Biochemist: The site on this Flavobacteriaceae alpha/beta fold hydrolase mixes greasy side chains with charged ones, mostly on loops. How does a nanobody cover the first kind without stranding the second away from water?

The target is MNILYLHGLMSSHQTPKVSWLKDNGHHVYHPALNYKVEGSTIFSQLSSLLEKHDVALIIGSSMGGHLAYHLGNKFGIPTLLFNPSLAPNQVEKPEVDRITNTTILHTVVLGEKDDIVIPTQTIDYLNKANANYKHTFEENGHRTPIELLKKHFELIVS

The starting nanobody is DVQLVESGGGLVQPGGSLRLSCAYSGSLYKYYIIDWYRQAPGKERELVAGIAVDEDTGADSTNYADSVKGRFTISRDSAKNTVYLQMNSLKPEDTAVYYCNALVFYRGGQYNYWGQGTQVTVSS

Predicted starting complex, target first:
């Protein structure tokens, strides 16, 4: 499977999560994202990547979830989102094309104890956007353990 | 509430070294980013180096501007509530006011704090 993996503001493009996906036979695009310097151009660079490659799933965490959500809507690609930073009044976010899409599935995994990206605000955002999504609450906070990536990715591909 | 105080600036010859300190008062909580910025006369403020708690692993994650990679090292001493910038092989173009910045995430909010700055001058 061709996967686009989008890391968060406080993480690296080189992570055990990407290594696990590659070890399980997947091709993973995992660009380094410079949110602080390139916030106005990240989305267009990722759009160009998606125009050149046949990506079947976009995975994103936190700020990478914000990018993944909007790219999924724009290109019609399903997503797997961990504590995605969607609701307004949060951290300054990279610019995105805000395309309405009511058909593409967003699989959303929410940490019940996340006090950075508040789970109920994420649900409210998705409902107001009339998004096609399913969600699961997990017992974690803002950090998503690799075991949750393994669990929810395997549910998607089975 | 967080207050940041930079120290360790000064005059140094090219090729010399300085160690900047950013001491913080208050709690940074669990998720935060400490950055060093610099601003030279007539130039825009630019990011130099950053340190954060990695949201995947929980360990420290560091990053550097290309212009300082291999010469500058950012580090943290949590027991002293201090972040350091070790600056080696200093060049005249490193001359600037260096600012410490803390971006703190707590209870669904984002809070931005700046220090007053410390002058670094690299000159023969």
């Amino acid at each position: 499977m061709n996967i686009l993996y989008l890391h968060g503001l406080m993480s690296s493009h080189q992570t055990p999560k990407v290594s696990w996906l590659k070890d399980n036979g997947h091709h993973v695009y995992h660009p380094a994202l410079n949110y602080k310097v390139e916030g106005s151009t990240i989305f267009s660079q990722l759009s160009s990547l998606l125009e050149k490659h046949d990506v079947a799933l976009i995975i994103g965490s936190s700020m990478g979830g914000h990018l993944a959500y909007h790219l999924g809507n724009k290109f019609g690609i399903p997503t797997l989102l961990f504590n995605p930073s969607l609701a307004p009044n949060q951290v300054e976010k990279p610019e995105v094309d805000r395309i309405t899409n009511t058909t593409i599935l967003h699989t959303v995994v929410l940490g019940e104890k996340d006090d950075i990206v508040i789970p109920t605000q994420t649900i409210d955002y998705l409902n107001k956007a009339n998004a096609n999504y399913k969600h699961t609450f997990e017992e974690n906070g803002h950090r998503t353990p690799i075991e949750l990536l393994k669990k929810h990715f395997e549910l998607i591909v089975s | 509430d967080v207050q940041l105080v930079e120290s360790g600036g000064g005059l140094v010859q090219p090729g010399g070294s300085l160690r900047l300190s950013c001491a913080y008062s208050g709690s940074l909580y669990k998720y935060y980013i400490i950055d060093w910025y610099r601003q030279a006369p007539g130039k825009e403020r630019e990011l130099v180096a950053g340190i954060a708690v990695d949201e995947d692993t929980g360990a420290d994650s560091t990053n550097y501007a290309d212009s300082v990679k291999g010469r500058f090292t950012i580090s943290r001493d949590s027991a002293k509530n201090t972040v350091y910038l070790q600056m080696n092989s200093l060049k005249p173009e490193d001359t600037a006011v260096y600012y410490c910045n803390a971006l703190v995430f707590y209870r669904g909010g984002q809070y931005n704090y700046w220090g007053q700055g410390t002058q670094v001058t690299v000159s023969s």

Structural biologist: We can compare mutants, though every structure and outcome here is a model's prediction, plausible but untested by experiment. Numbering runs sequentially along each chain, with no antibody scheme. Substitutions are always in the binder, and the residues they contact are the target's.

Biochemist: Take D35Q+F105M. D35 in CDR1 forms a salt bridge with target K36, and F105 in CDR3 rests against target L9, M10, V91 and I116. How is binding affected?

Structural biologist: Very negatively, by prediction, so we keep the starting design. The mutant has no reliable docked position. Losing a charge pair or a broad ring on that hydrophobic patch could each be responsible.

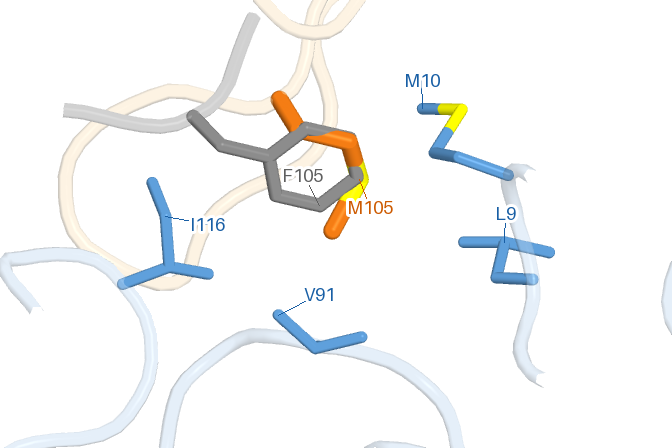
F105M beside L9, M10, V91 and I116, with the old side chain gray, the new one orange and target residues blue. Throughout, dashed lines are the polar contacts of just the one model drawn; the description keeps to bonds found in a majority of the models.

Biochemist: In CDR2, V53 grazes target M10 and G58 grazes R143. How would V53T+G58Y change engagement?

Structural biologist: It is predicted to strengthen it, making this the current lead. T53 still only grazes M10, while Y58 lies against R143 and hydrogen-bonds to it. Rings suit arginine's flat guanidinium, so Y58 is the likelier contributor, though it isn't isolated. Binder E55 also trades some hydrogen bonds to the L9 and M10 backbone for one from its own backbone to R143.

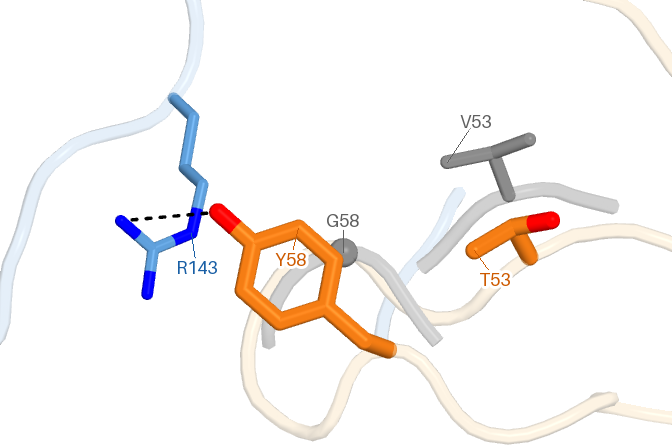
G58Y and V53T with target R143.

Biochemist: Evaluate Y31F+E55A+Y58G against the current lead. Y31 in CDR1 touches target I116 and H142. E55 lies against M10, with backbone hydrogen bonds to M10 and R143, and Y58 holds R143.

Structural biologist: It probably underperforms by a wide margin, and is dropped. No dependable complex emerges. Stripping a hydroxyl and most of two side chains may leave too little to fit the site.

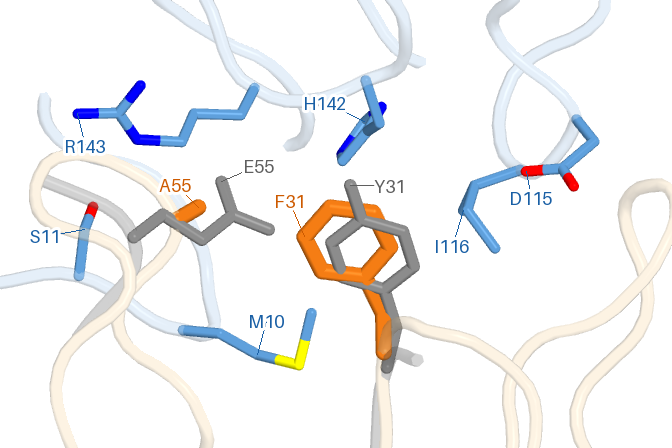
Y31F and E55A near target M10, I116, H142 and R143.

Biochemist: Any penalty from A52F+E55L+Y106R? A52 and E55 both touch target M10, and Y106 in CDR3 just brushes D115 and I116.

Structural biologist: None; it's a predicted bonus, and becomes the current lead. F52 reaches M10 and S11, L55 keeps the backbone hydrogen bonds and M10 contact, and R106 stays peripheral. Binder T57 now meets target P16. Surrounding methionine with nonpolar side chains plausibly helps, though the credit can't be divided.

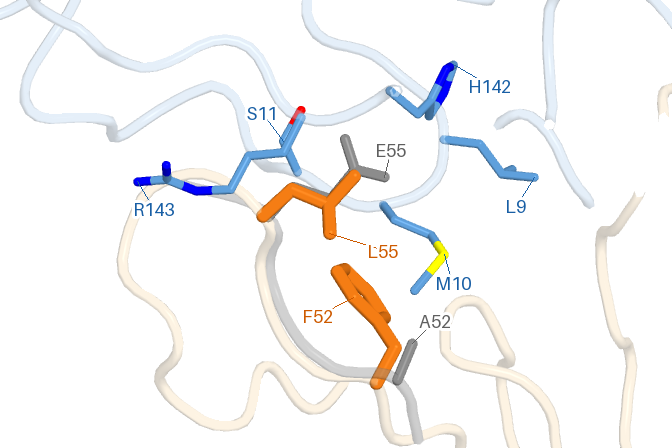
E55L and A52F near target L9, M10, S11 and R143.

Biochemist: Is Y58I+Q110R a help, a hindrance or neither? Y58 holds target R143, while Q110 in CDR3 touches V91 and E92 and hydrogen-bonds to the E92 backbone.

Structural biologist: A major hindrance in the model, so the current lead stays. The docking becomes uncertain. Isoleucine offers R143 no flat face, and arginine may not reproduce glutamine's fit, even with an acid nearby.

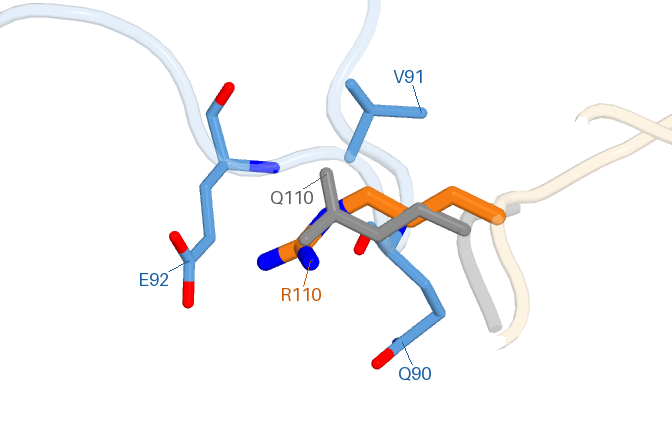
Q110R laid onto the earlier design's pose, beside target Q90, V91 and E92.

Biochemist: Would you expect F52I+D54N+D56T to destabilise the complex? F52 touches target M10 and S11, and D54 touches S11. D56 hydrogen-bonds to T15 and forms a salt bridge with K17.

Structural biologist: Yes, likely severely, so it's set aside. The model can't place it with confidence. CDR2 loses a ring and two negative charges, and threonine cannot replace the salt bridge to K17.

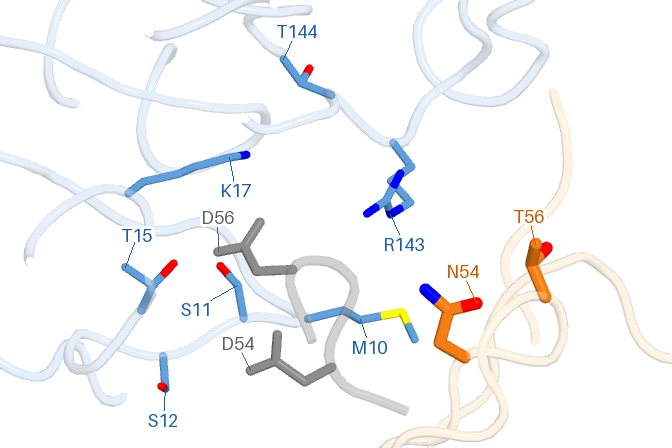
D56T and D54N laid onto the earlier design's pose, near target S11, S12, T15 and K17.

Biochemist: How does binding respond to L55W+D56Y? L55 sits against target M10, its backbone bonded to M10 and R143, and D56 engages T15 and K17.

Structural biologist: Very negatively, the model says, and the current lead stands. With no trustworthy arrangement to inspect, I can only infer that two large rings crowd the loop while K17 loses its partner.

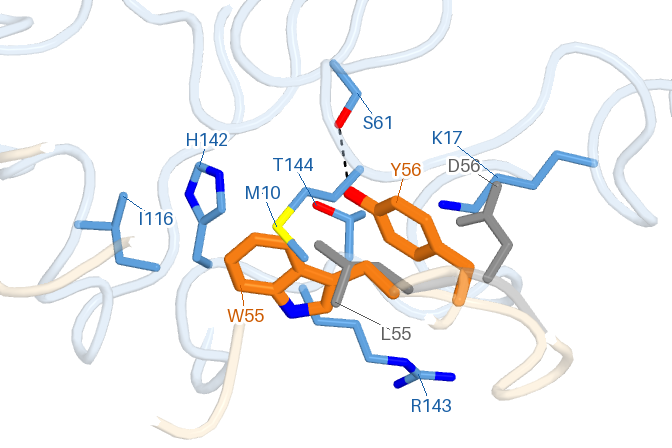
D56Y and L55W near target M10, K17, H142 and R143.

Biochemist: What would K30D+T53E+L103E do to engagement? K30 in CDR1 and L103 in CDR3 have no lasting target contact, and T53 skims M10.

Structural biologist: They're predicted to strengthen it, and this becomes the current lead. E53 forms a salt bridge with target R143 and E103 with K36, while D30 makes no steady contact. Y58 loses its hydrogen bond but stays against R143, which L55 now touches too. Binder G108 switches backbone partners from target Q90 to D115. Matching acids to basic residues probably explains the gain, though neither is tested alone.

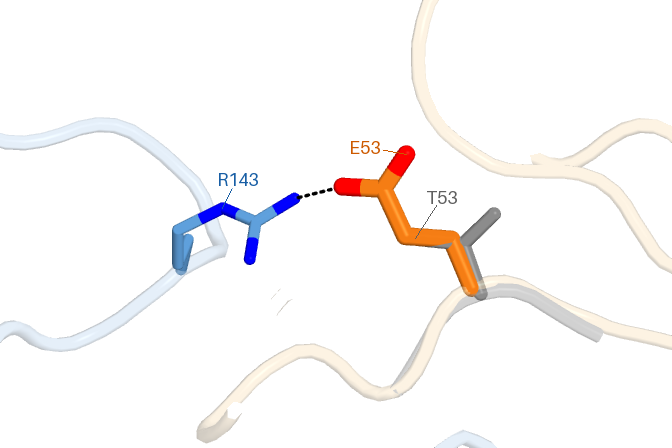
T53E with target R143.

Biochemist: How does F52R+D54Y compare with the current lead? F52 covers target M10, and D54 touches S11 and hydrogen-bonds to the S12 backbone.

Structural biologist: It probably falls far short, and isn't kept. No convincing binding mode appears. Arginine would put charge against a greasy methionine, and tyrosine is perhaps too bulky to stand in for aspartate.

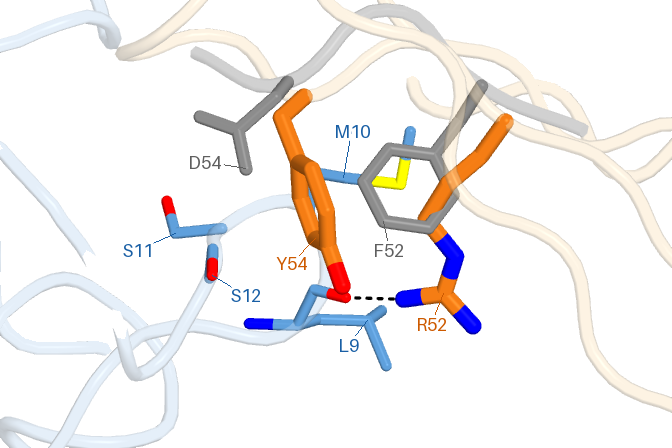
D54Y and F52R near target L9, M10, S11 and S12.

Biochemist: Is there a penalty for Y58F+G108A? Y58 leans on target R143, and G108 makes a backbone hydrogen bond with D115.

Structural biologist: None predicted, and no bonus either, so the current lead stays. F58 and A108 preserve those contacts, suggesting that the hydroxyl at 58 is dispensable here and a methyl fits at 108. The binder's E53 salt bridge and its I33 contact with target L9 disappear without evident net cost, so not every modelled contact is essential.

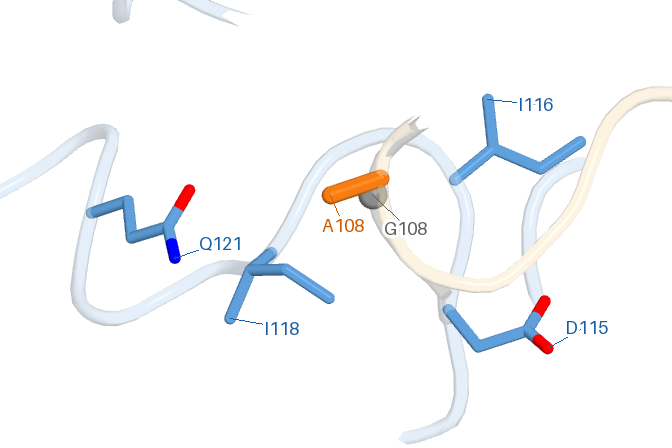
G108A near target D115, I116 and I118.

Biochemist: Your verdict on F52A+L55E+Y58G, restoring three starting residues? F52 and L55 touch target M10, while L55 and Y58 touch R143.

Structural biologist: A large predicted hindrance, so we don't adopt it. A52 and G58 have no steady contact. E55 keeps the backbone bond to M10 and touches S11 and R143, but no longer nestles against M10. The larger nonpolar and aromatic side chains therefore seem to matter as a group.

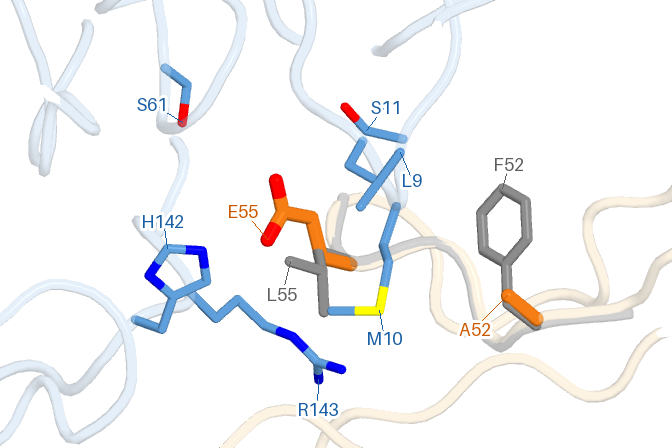
L55E and F52A near target M10, S11 and R143.

Biochemist: Would E53M+F105M+G108Y destabilise the complex? E53 pairs with target R143, F105 fills the patch around L9 and I116, and G108 bonds to the D115 backbone.

Structural biologist: Yes, probably greatly, and it goes no further. Its placement is unresolved. Methionine at 105 again accompanies a large loss, though the missing acid or a bulky tyrosine at 108 could also contribute.

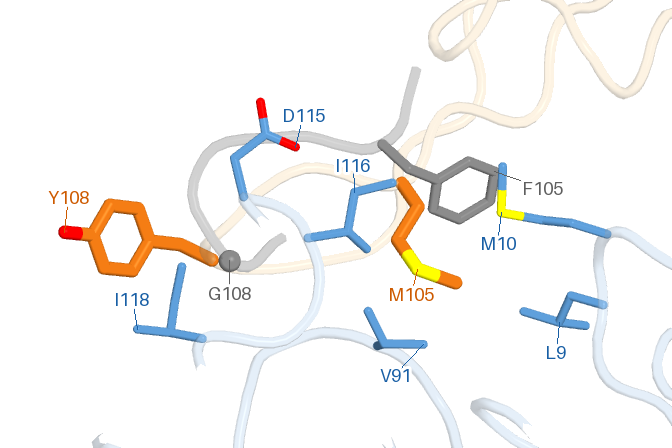
F105M and G108Y near target L9, M10, V91, D115 and I116.

Biochemist: How is binding affected by Y31L+Y32F? In CDR1, Y31 lies against target I116 and H142, and Y32 scarcely reaches M10.

Structural biologist: Negatively, by prediction, so the current lead stays. L31 and F32 keep the same partners, although binder I33 loses target L9. That contact also vanishes harmlessly with Y58F+G108A, so the contacts don't really explain this decline.

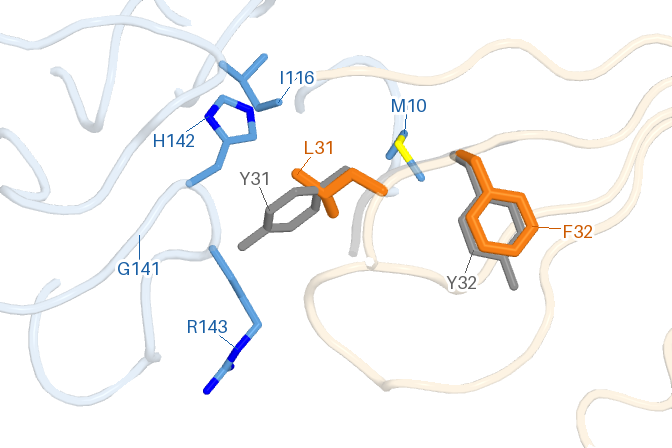
Y31L and Y32F near target M10, I116 and H142.

Biochemist: How would D35E+F52W+F105V alter engagement? D35 pairs with target K36, F52 covers M10, and F105 spans L9, M10, V91 and I116.

Structural biologist: It's predicted to weaken it sharply, and is dropped. E35 keeps the salt bridge and W52 still covers M10, but V105 only brushes L9, V91 and I116. Binder R107 and G108 also lose their backbone bonds to D115. Valine may be too small to fill the patch and seat CDR3.

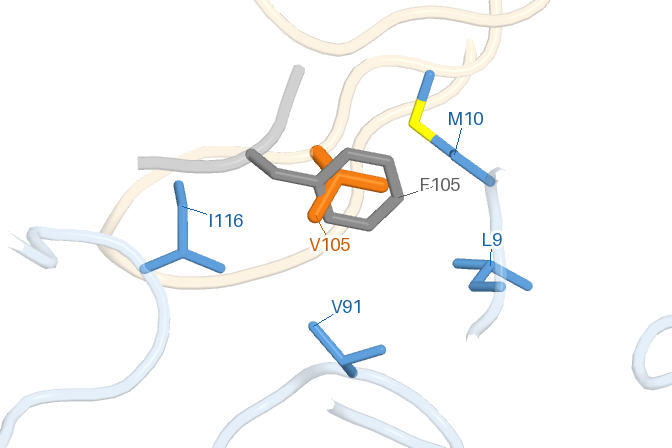
F105V with target L9, M10, V91 and I116.

Biochemist: Weigh Y31D+D54V+Q110E against the current lead. Y31 touches target I116 and H142, D54 engages S11 and S12, and Q110 touches V91.

Structural biologist: It probably does far worse, and isn't retained. The model settles on no credible complex. The new acids would face hydrophobic I116 and V91, and valine's side chain cannot hydrogen-bond to S12, so several causes are possible.

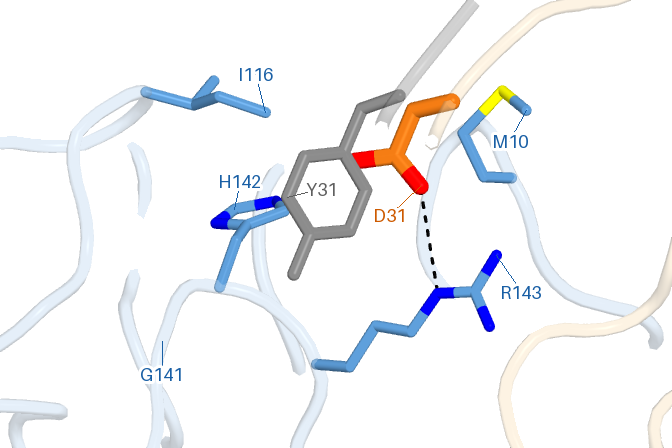
Y31D near target M10, I116 and H142.

Biochemist: Any binding penalty from D54F+R107K+G109V? D54 hydrogen-bonds to the target's S12 backbone, R107 bonds through its backbone to D115, and G109 skims Q90, V91 and I116.

Structural biologist: Yes, a heavy predicted penalty, so the current lead stays. F54 touches S11 and S12 without the hydrogen bond, K107 keeps a backbone link to D115, and V109 meets Q90. CDR3 gains backbone bonds to Q90 and I116, but binder E53 and L55 lose side-chain contacts with R143. Perhaps the CDR2 losses together outweigh those gains.

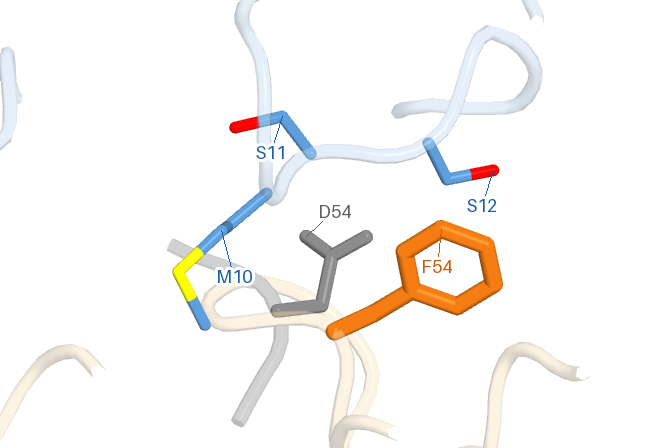
D54F with target M10, S11 and S12.

Biochemist: Which design comes out best overall?

Structural biologist: The one carrying K30D+A52F+V53E+E55L+G58Y+L103E+Y106R. It has a confidently modelled interface and is predicted to bind far better than the starting nanobody.

Its sequence is DVQLVESGGGLVQPGGSLRLSCAYSGSLYDYYIIDWYRQAPGKERELVAGIFEDLDTYADSTNYADSVKGRFTISRDSAKNTVYLQMNSLKPEDTAVYYCNAEVFRRGGQYNYWGQGTQVTVSS

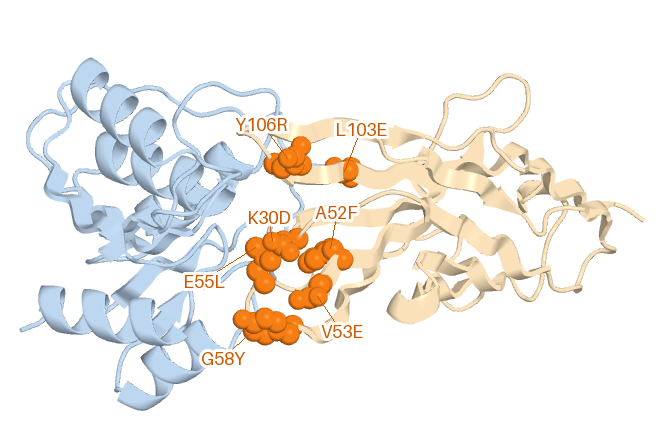
The whole final complex, with the target pale blue, the binder pale orange and side chains that differ from the start as orange spheres.

Biochemist: So what does this target want from a binder?

Structural biologist: The predictions favor nonpolar cover ringed by acids. Binder F105 spans target L9, M10, V91 and I116, with I33, F52 and L55 also against M10, and Y31 against I116 and H142. Binder D35 and E103 pair with target K36, D56 with K17, and E53 with R143, which also suits tyrosine or phenylalanine at 58. A small hydrogen-bond acceptor, D54, fits beside target S11 and S12, and Q110 lies against V91. The binder's backbone bonds to M10 from position 55 and to D115 from 107 and 108.

The predictions argue against giving up the rings at 31, 52, 58 and 105, removing the acids at 35, 54 and 56, or setting charge against the hydrophobic patch. Since these substitutions all come in combinations, the overall pattern is firmer than the case for any single position.